# Shaping a nanobody against 2-C-methyl-D-erythritol 2,4-cyclodiphosphate synthase

An aspartate sits in a loop of our target, 2-C-methyl-D-erythritol 2,4-cyclodiphosphate synthase, accepting hydrogen bonds from the starting nanobody's CDR2. Nobody has measured binding here: every structure and outcome is a computed prediction.

Target: MFRVGQGYDVHQLVAGRPLILGGVLIPHDKGLLGHSDADALLHAITDALLGAAALGDIGRHFPDTAAEFKGADSRALLREAVKRVRAAGWRPVNVDSTLIAQQPKLASHIDAMRANVAADLGLELDAVNVKGKTNEKLGYLGRCEAIEAQAVCLLAPA

Starting binder: DVQLVESGGGLVQAGGSLRLSCAASGFTIDDSMMYWGRQAPGKGREWVSGISARSGTTYYADSVKGRFTISRDNAKNTLYLQMNNLKPEDTALYYCARMLDDRDEPSYWGQGTQVTVSS

Numbering runs sequentially along each chain, without an antibody scheme.

## Trial 1: Ser32Tyr/Met99Leu

Q: Is Ser32Tyr/Met99Leu an upgrade on the starting binder?

A: Yes, a predicted upgrade. In CDR1, Ser32 has no steady partner, whereas the longer Tyr32 lies against target Lys70 and hydrogen-bonds to it. In CDR3, Leu99 keeps methionine's contact with target Pro18 but loses target Arg17. Either swap could be responsible, and both enter the working design, our baseline for comparison.

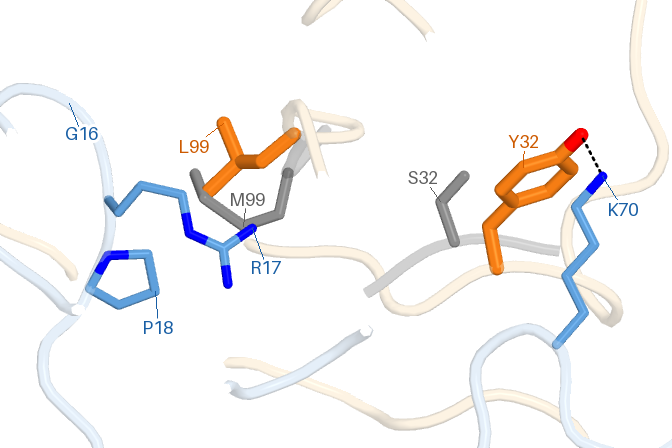
Ser32Tyr/Met99Leu, with old side chains gray, new ones orange, and target Arg17, Pro18 and Lys70 blue. Only one of the repeated predictions is pictured each time, with dashes for its possible hydrogen bonds; the text follows the consensus of the predictions, so the two can differ.

## Trial 2: Met33Asp/Arg103Pro

Q: Is Met33Asp/Arg103Pro enhancing, neutral or detrimental for affinity?

A: Severely detrimental, by prediction. CDR1's Met33 normally rests against target Ser36 and Asp37, and CDR3's Arg103 against target His35. The variant cannot be placed reliably, so repulsion between the new aspartate and target Asp37 is only a guess.

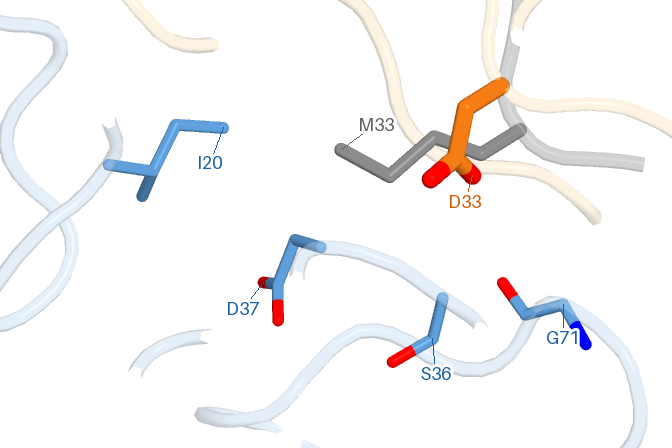
Met33Asp beside target Ser36 and Asp37.

## Trial 3: Ser52Arg/Ser55Pro

Q: With Ser52Arg/Ser55Pro, does the binder become less sticky?

A: Yes, it is modelled as far less sticky. Both CDR2 serines hydrogen-bond to target Asp73, and no dependable pose emerges after the swaps. Plausibly, arginine is too long, and proline has no hydrogen bond to donate.

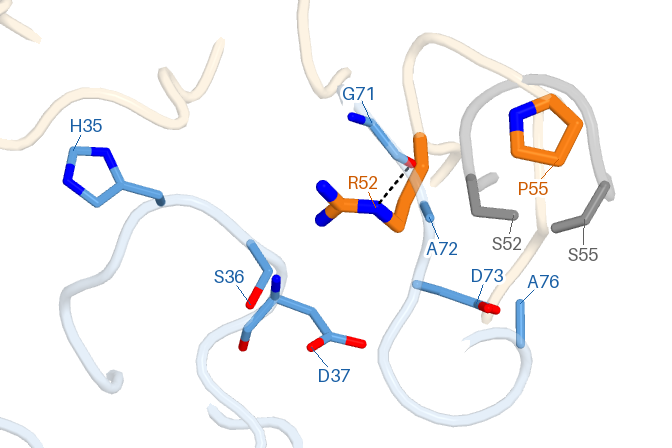
Ser52Arg/Ser55Pro near target Gly71, Ala72 and Asp73.

## Trial 4: Leu99Met/Arg103Glu

Q: What does Leu99Met/Arg103Glu do to affinity?

A: It reduces predicted affinity. Met99 regains target Arg17, but Glu103 gives up arginine's contact with target His35 and only grazes target Leu33. We cannot tell which swap costs more.

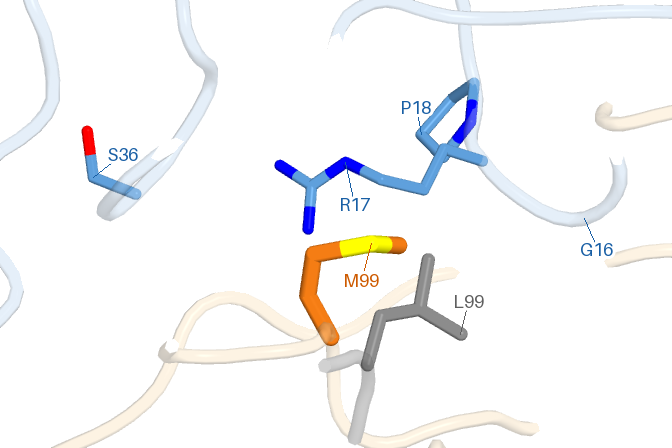
Leu99Met beside target Arg17 and Pro18.

## Trial 5: Met33Arg

Q: Is Met33Arg an upgrade?

A: No, a computed downgrade. Arginine retains the contacts with target Ser36 and Asp37, hydrogen-bonds to that serine's backbone and reaches target Gly71. However, it also brings positive charge close to target Arg17, and the repulsion may outweigh those gains.

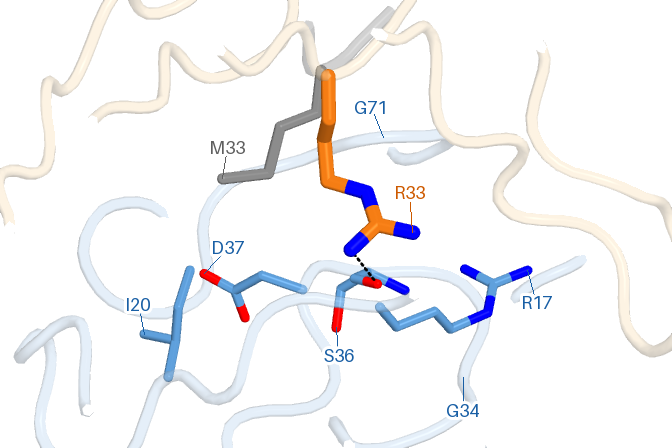
Met33Arg among target Arg17, Ser36, Asp37 and Gly71.

## Trial 6: Leu99Gln/Arg103Tyr

Q: How would you classify Leu99Gln/Arg103Tyr: enhancing, neutral or detrimental?

A: Strongly detrimental to predicted affinity. The swaps replace CDR3 side chains touching target Pro18 and His35. Polar glutamine may suit a proline ring poorly, but there is no trustworthy pose to check this against.

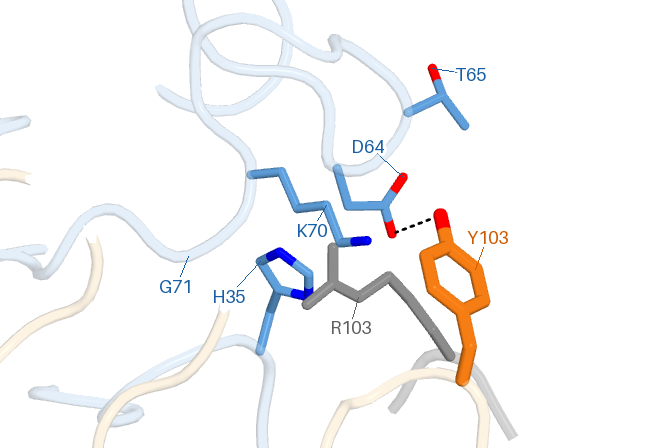
Arg103Tyr with target His35, Asp64 and Lys70.

## Trial 7: Arg54Trp/Ser55Tyr

Q: Can you tell me whether Arg54Trp/Ser55Tyr makes the binder less sticky?

A: Yes, less sticky in the prediction. In CDR2, Arg54 bonds to the backbone of target Lys70, a residue Trp54 merely brushes. Tyr55 trades serine's hydrogen bond to target Asp73 for contact with target Ala72 and Ala76, and binder Tyr59 loses its bond to that aspartate too. The new contacts, including a bond from binder Asp102 to target His35, apparently fail to compensate.

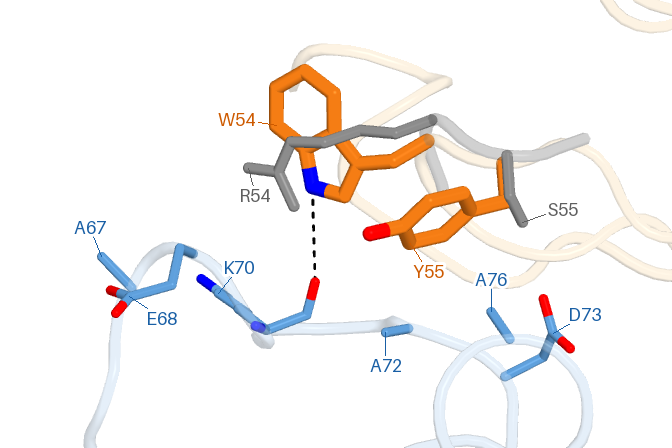
Arg54Trp/Ser55Tyr near target Lys70, Ala72, Asp73 and Ala76.

## Trial 8: Met33Leu

Q: A basic question: what does Met33Leu do to affinity?

A: It lowers computed affinity. Leucine keeps target Asp37 but loses target Ser36, and binder Ser55 stops bonding to target Asp73. Methionine's longer, unbranched chain probably fits in a way that hydrophobicity alone cannot reproduce.

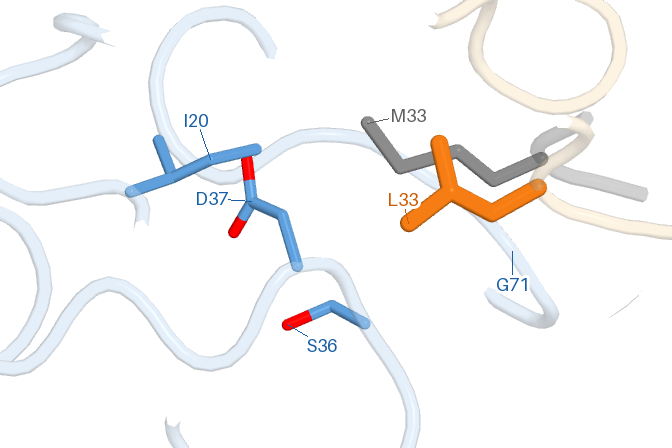
Met33Leu beside target Ser36 and Asp37.

## Trial 9: Ser52Leu

Q: Would you call Ser52Leu an upgrade?

A: No, it is a large predicted downgrade. Leucine touches target Asp37 and Asp73 but lacks serine's hydroxyl for bonding to the latter. Binder Tyr59 also loses its bond to target Asp73, and binder Ala53 comes off target Gly71. A greasy group between two carboxylates is probably costly.

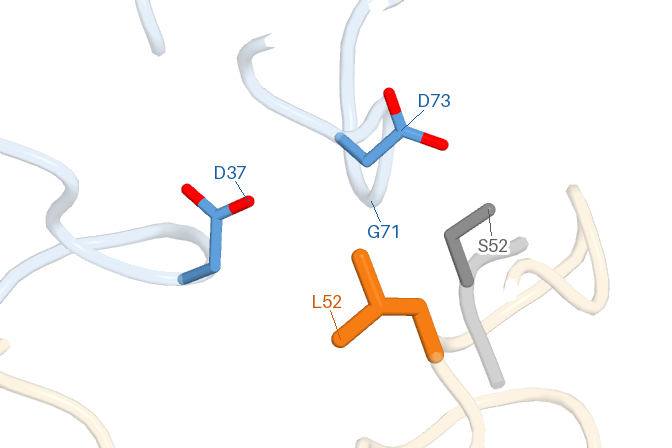
Ser52Leu with target Asp37, Gly71 and Asp73.

## Trial 10: Leu100Thr/Arg103Pro

Q: Enhancing, neutral or detrimental: which is Leu100Thr/Arg103Pro?

A: Enhancing, as modelled. CDR3's Thr100 bonds to target Arg17 through its backbone, just as leucine does, while Pro103 loses target His35 and finds no steady partner. These contacts do not explain the gain. Both swaps join the working design.

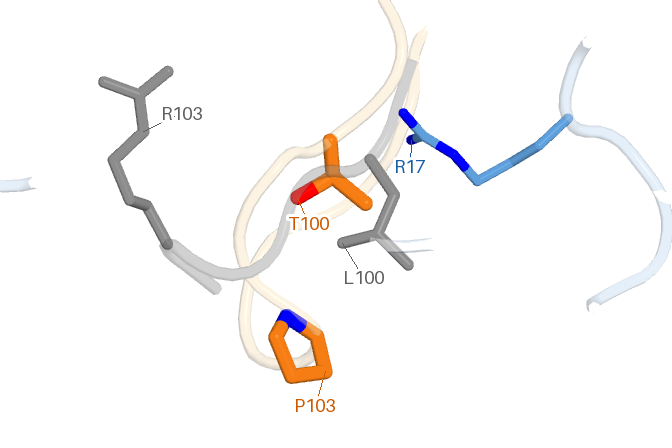
Leu100Thr/Arg103Pro with target Arg17, the old binder laid onto the new pose.

## Trial 11: Ala53Asn

Q: Does Ala53Asn leave the binder less sticky?

A: No, it is predicted to be about equally sticky. Asn53 preserves CDR2's backbone-to-backbone hydrogen bond with target Gly71, touches target Ala72 and bonds to the backbone of target Lys70. Binder Arg54 loses its own bond there, suggesting an even exchange. Alanine stays.

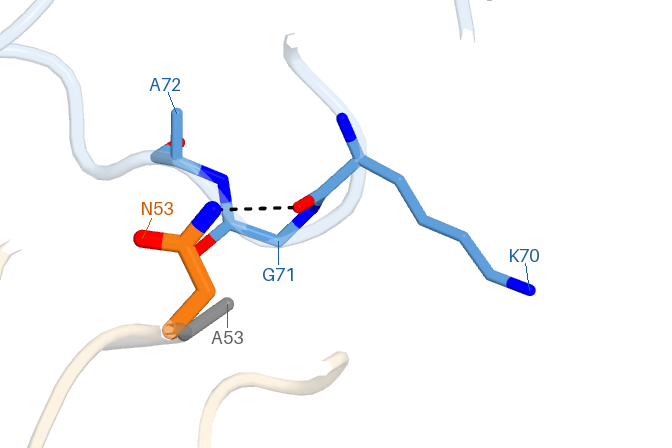
Ala53Asn beside target Lys70, Gly71 and Ala72.

## Trial 12: Ser52Gly/Thr57Tyr

Q: What happens to affinity with Ser52Gly/Thr57Tyr?

A: Predicted affinity hardly moves. Both original residues hydrogen-bond to target Asp73. Gly52 scarcely reaches it, but Tyr57 bonds to it through the backbone and adds packing and a hydrogen bond with target Arg75. Gains may offset losses, and the working design is unchanged.

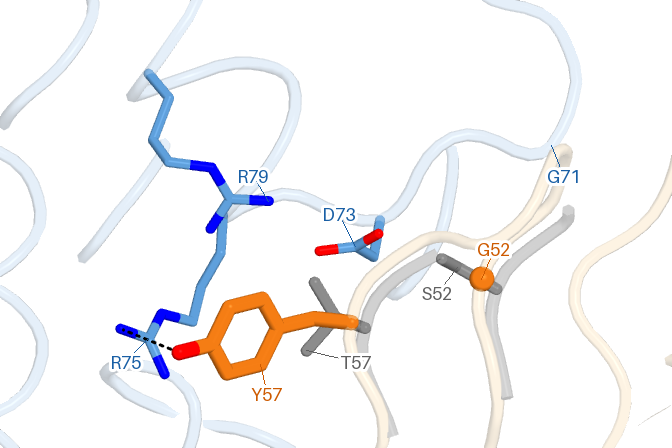
Ser52Gly/Thr57Tyr near target Gly71, Asp73 and Arg75.

## Trial 13: Asp31Tyr/Ala53Phe

Q: Is Asp31Tyr/Ala53Phe an upgrade?

A: No, a steep downgrade in the prediction. CDR1's Asp31 skims target Lys70 and Gly71, whereas Tyr31 makes no lasting contact. Phe53 leans on both but loses the backbone bond to target Gly71, and binder Asp101 loses its bond to target Ser36. The ring may hold the backbones apart, though its effect is not isolated.

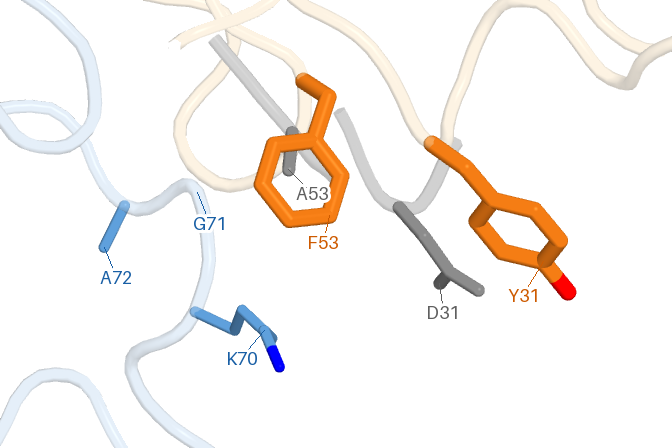
Asp31Tyr/Ala53Phe near target Lys70 and Gly71.

## Trial 14: Tyr35Ala/Leu99Phe

Q: Do you expect Tyr35Ala/Leu99Phe to be enhancing, neutral or detrimental?

A: Detrimental to computed affinity. Trimming CDR1's Tyr35 removes its contact with target Pro18, while Phe99 touches target Arg17 and Pro18, as leucine by now does. Aromatic rings sit well against proline, so the missing tyrosine is a reasonable suspect.

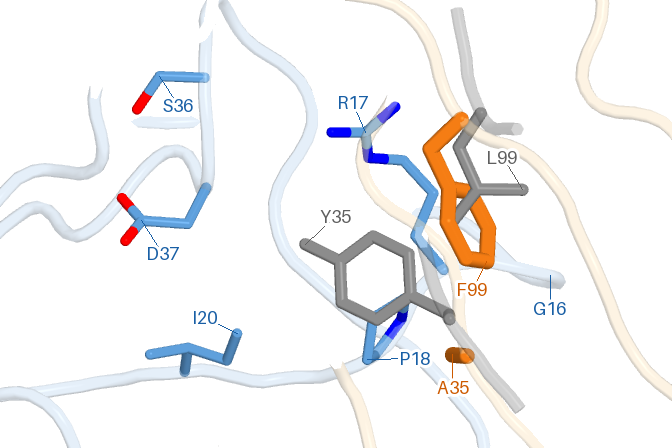
Tyr35Ala/Leu99Phe beside target Arg17 and Pro18.

## Trial 15: Tyr35Arg/Leu99Asn

Q: With Tyr35Arg/Leu99Asn, is the binder less sticky?

A: Yes, it is expected to be much less sticky. Both side chains, which cover target Pro18, turn strongly polar, and no convincing complex results. Lost nonpolar packing and added positive charge near target Arg17 are possible causes.

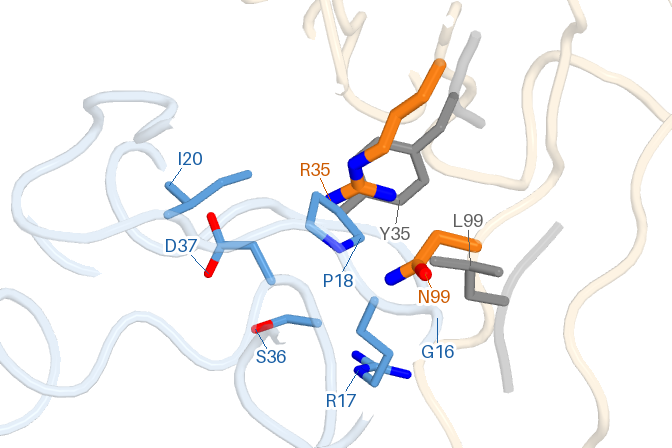
Tyr35Arg/Leu99Asn with target Arg17, Pro18 and Ile20.

## Trial 16: Ser52Arg/Ala53Val

Q: What does Ser52Arg/Ala53Val do to affinity?

A: It sharply reduces modelled affinity. Arg52 touches target Asp73 but hydrogen-bonds to the backbone of target Gly71 instead, while Val53 loses both alanine's bond and its packing with that glycine. Opposite charge seems no substitute for fit.

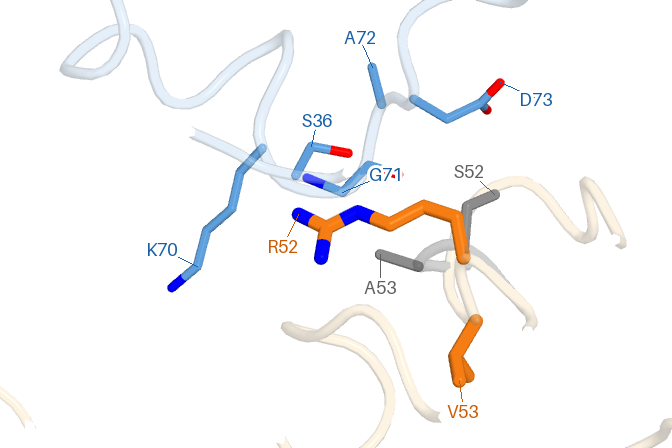
Ser52Arg/Ala53Val beside target Gly71 and Asp73.

## Trial 17: Ala53Gly

Q: Is Ala53Gly an upgrade?

A: Yes, a computed upgrade. Glycine gives up packing against target Gly71 but keeps the backbone bond. Binder Asp31 now settles against target Lys70, binder Met33 meets target Ser36, and binder Arg54 bonds to the backbone of target Ala67. Removing the methyl group may let neighbouring residues seat better. Gly53 enters the working design.

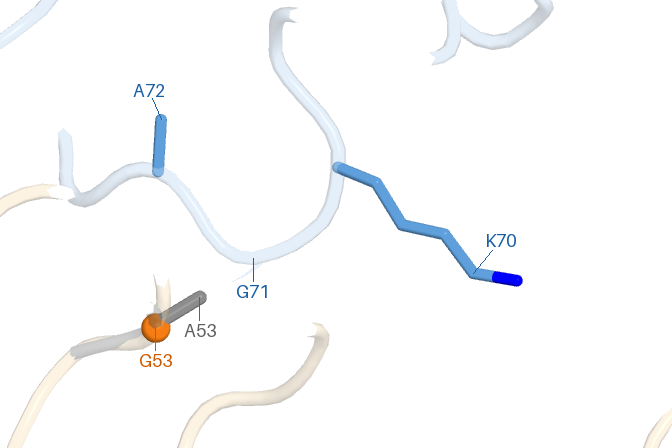
Ala53Gly beside target Lys70, Gly71 and Ala72.

## Trial 18: Tyr35Leu/Ser52Met

Q: Is Tyr35Leu/Ser52Met enhancing, neutral or detrimental?

A: Detrimental, by prediction. Leu35 keeps target Pro18 and adds target Arg17, while Met52 touches target Asp37 and Asp73 without serine's hydrogen bond. The binder shifts: its Thr57 leaves target Asp73, and its Arg54 takes over Gly53's bond to target Gly71. Bulk at position 52 may again be responsible.

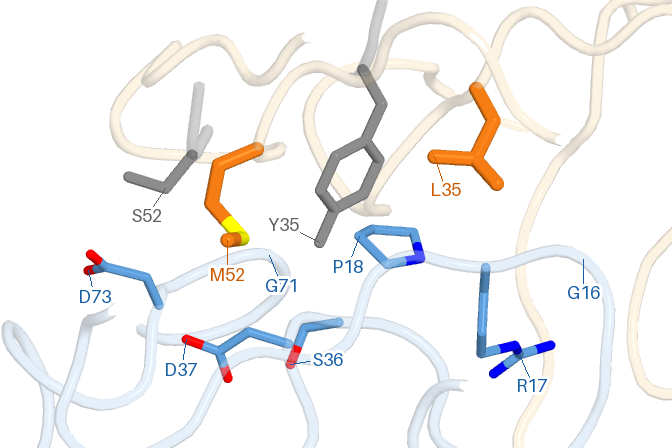
Tyr35Leu/Ser52Met with target Arg17, Pro18, Asp37 and Asp73.

## What this target wants

The best design carries Ser32Tyr/Ala53Gly/Met99Leu/Leu100Thr/Arg103Pro, from trials 1, 10 and 17. It is predicted to be far better than the start, with a confidently modelled interface.

Final binder: DVQLVESGGGLVQAGGSLRLSCAASGFTIDDYMMYWGRQAPGKGREWVSGISGRSGTTYYADSVKGRFTISRDNAKNTLYLQMNNLKPEDTALYYCARLTDDPDEPSYWGQGTQVTVSS

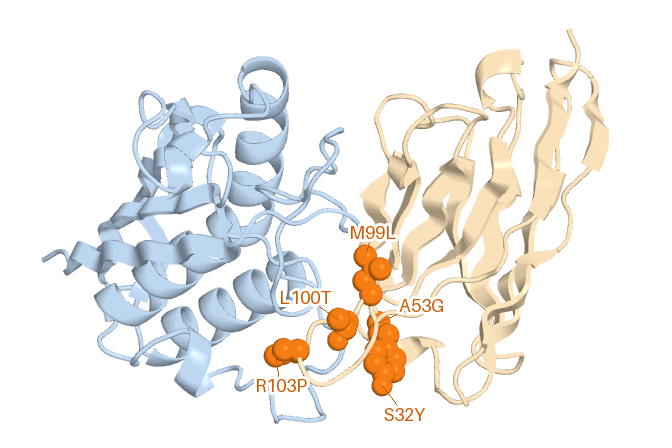
The final complex, with the target pale blue, the binder pale orange and side chains that differ from the start as orange spheres.

The predictions favor small hydroxyl side chains around target Asp73, supplied by binder Ser52, Ser55 and Thr57, although glycine at 52 paired with tyrosine at 57 does about as well. At binder position 53 they favor glycine, bonded backbone to backbone with target Gly71. At binder position 33, flexible, uncharged methionine beats every replacement tried against target Ser36 and Asp37.

Over target Pro18, the favored design places aromatic or nonpolar side chains: Tyr35, framework Trp47 and Leu99. Binder Tyr59 covers target Ile20, Gly23 and Leu25 and bonds to target Asp37, while binder Thr100 and Asp101 bond to target Arg17 and Ser36, respectively. None of these binder positions is tested alone.

The predictions argue against bulk at binder position 52, large hydrophobic groups at 53, charge at 33, and strongly polar side chains over target Pro18. Above all, they favor preserving the hydrogen bonds to target Gly71 and Asp73 over adding contacts at their expense.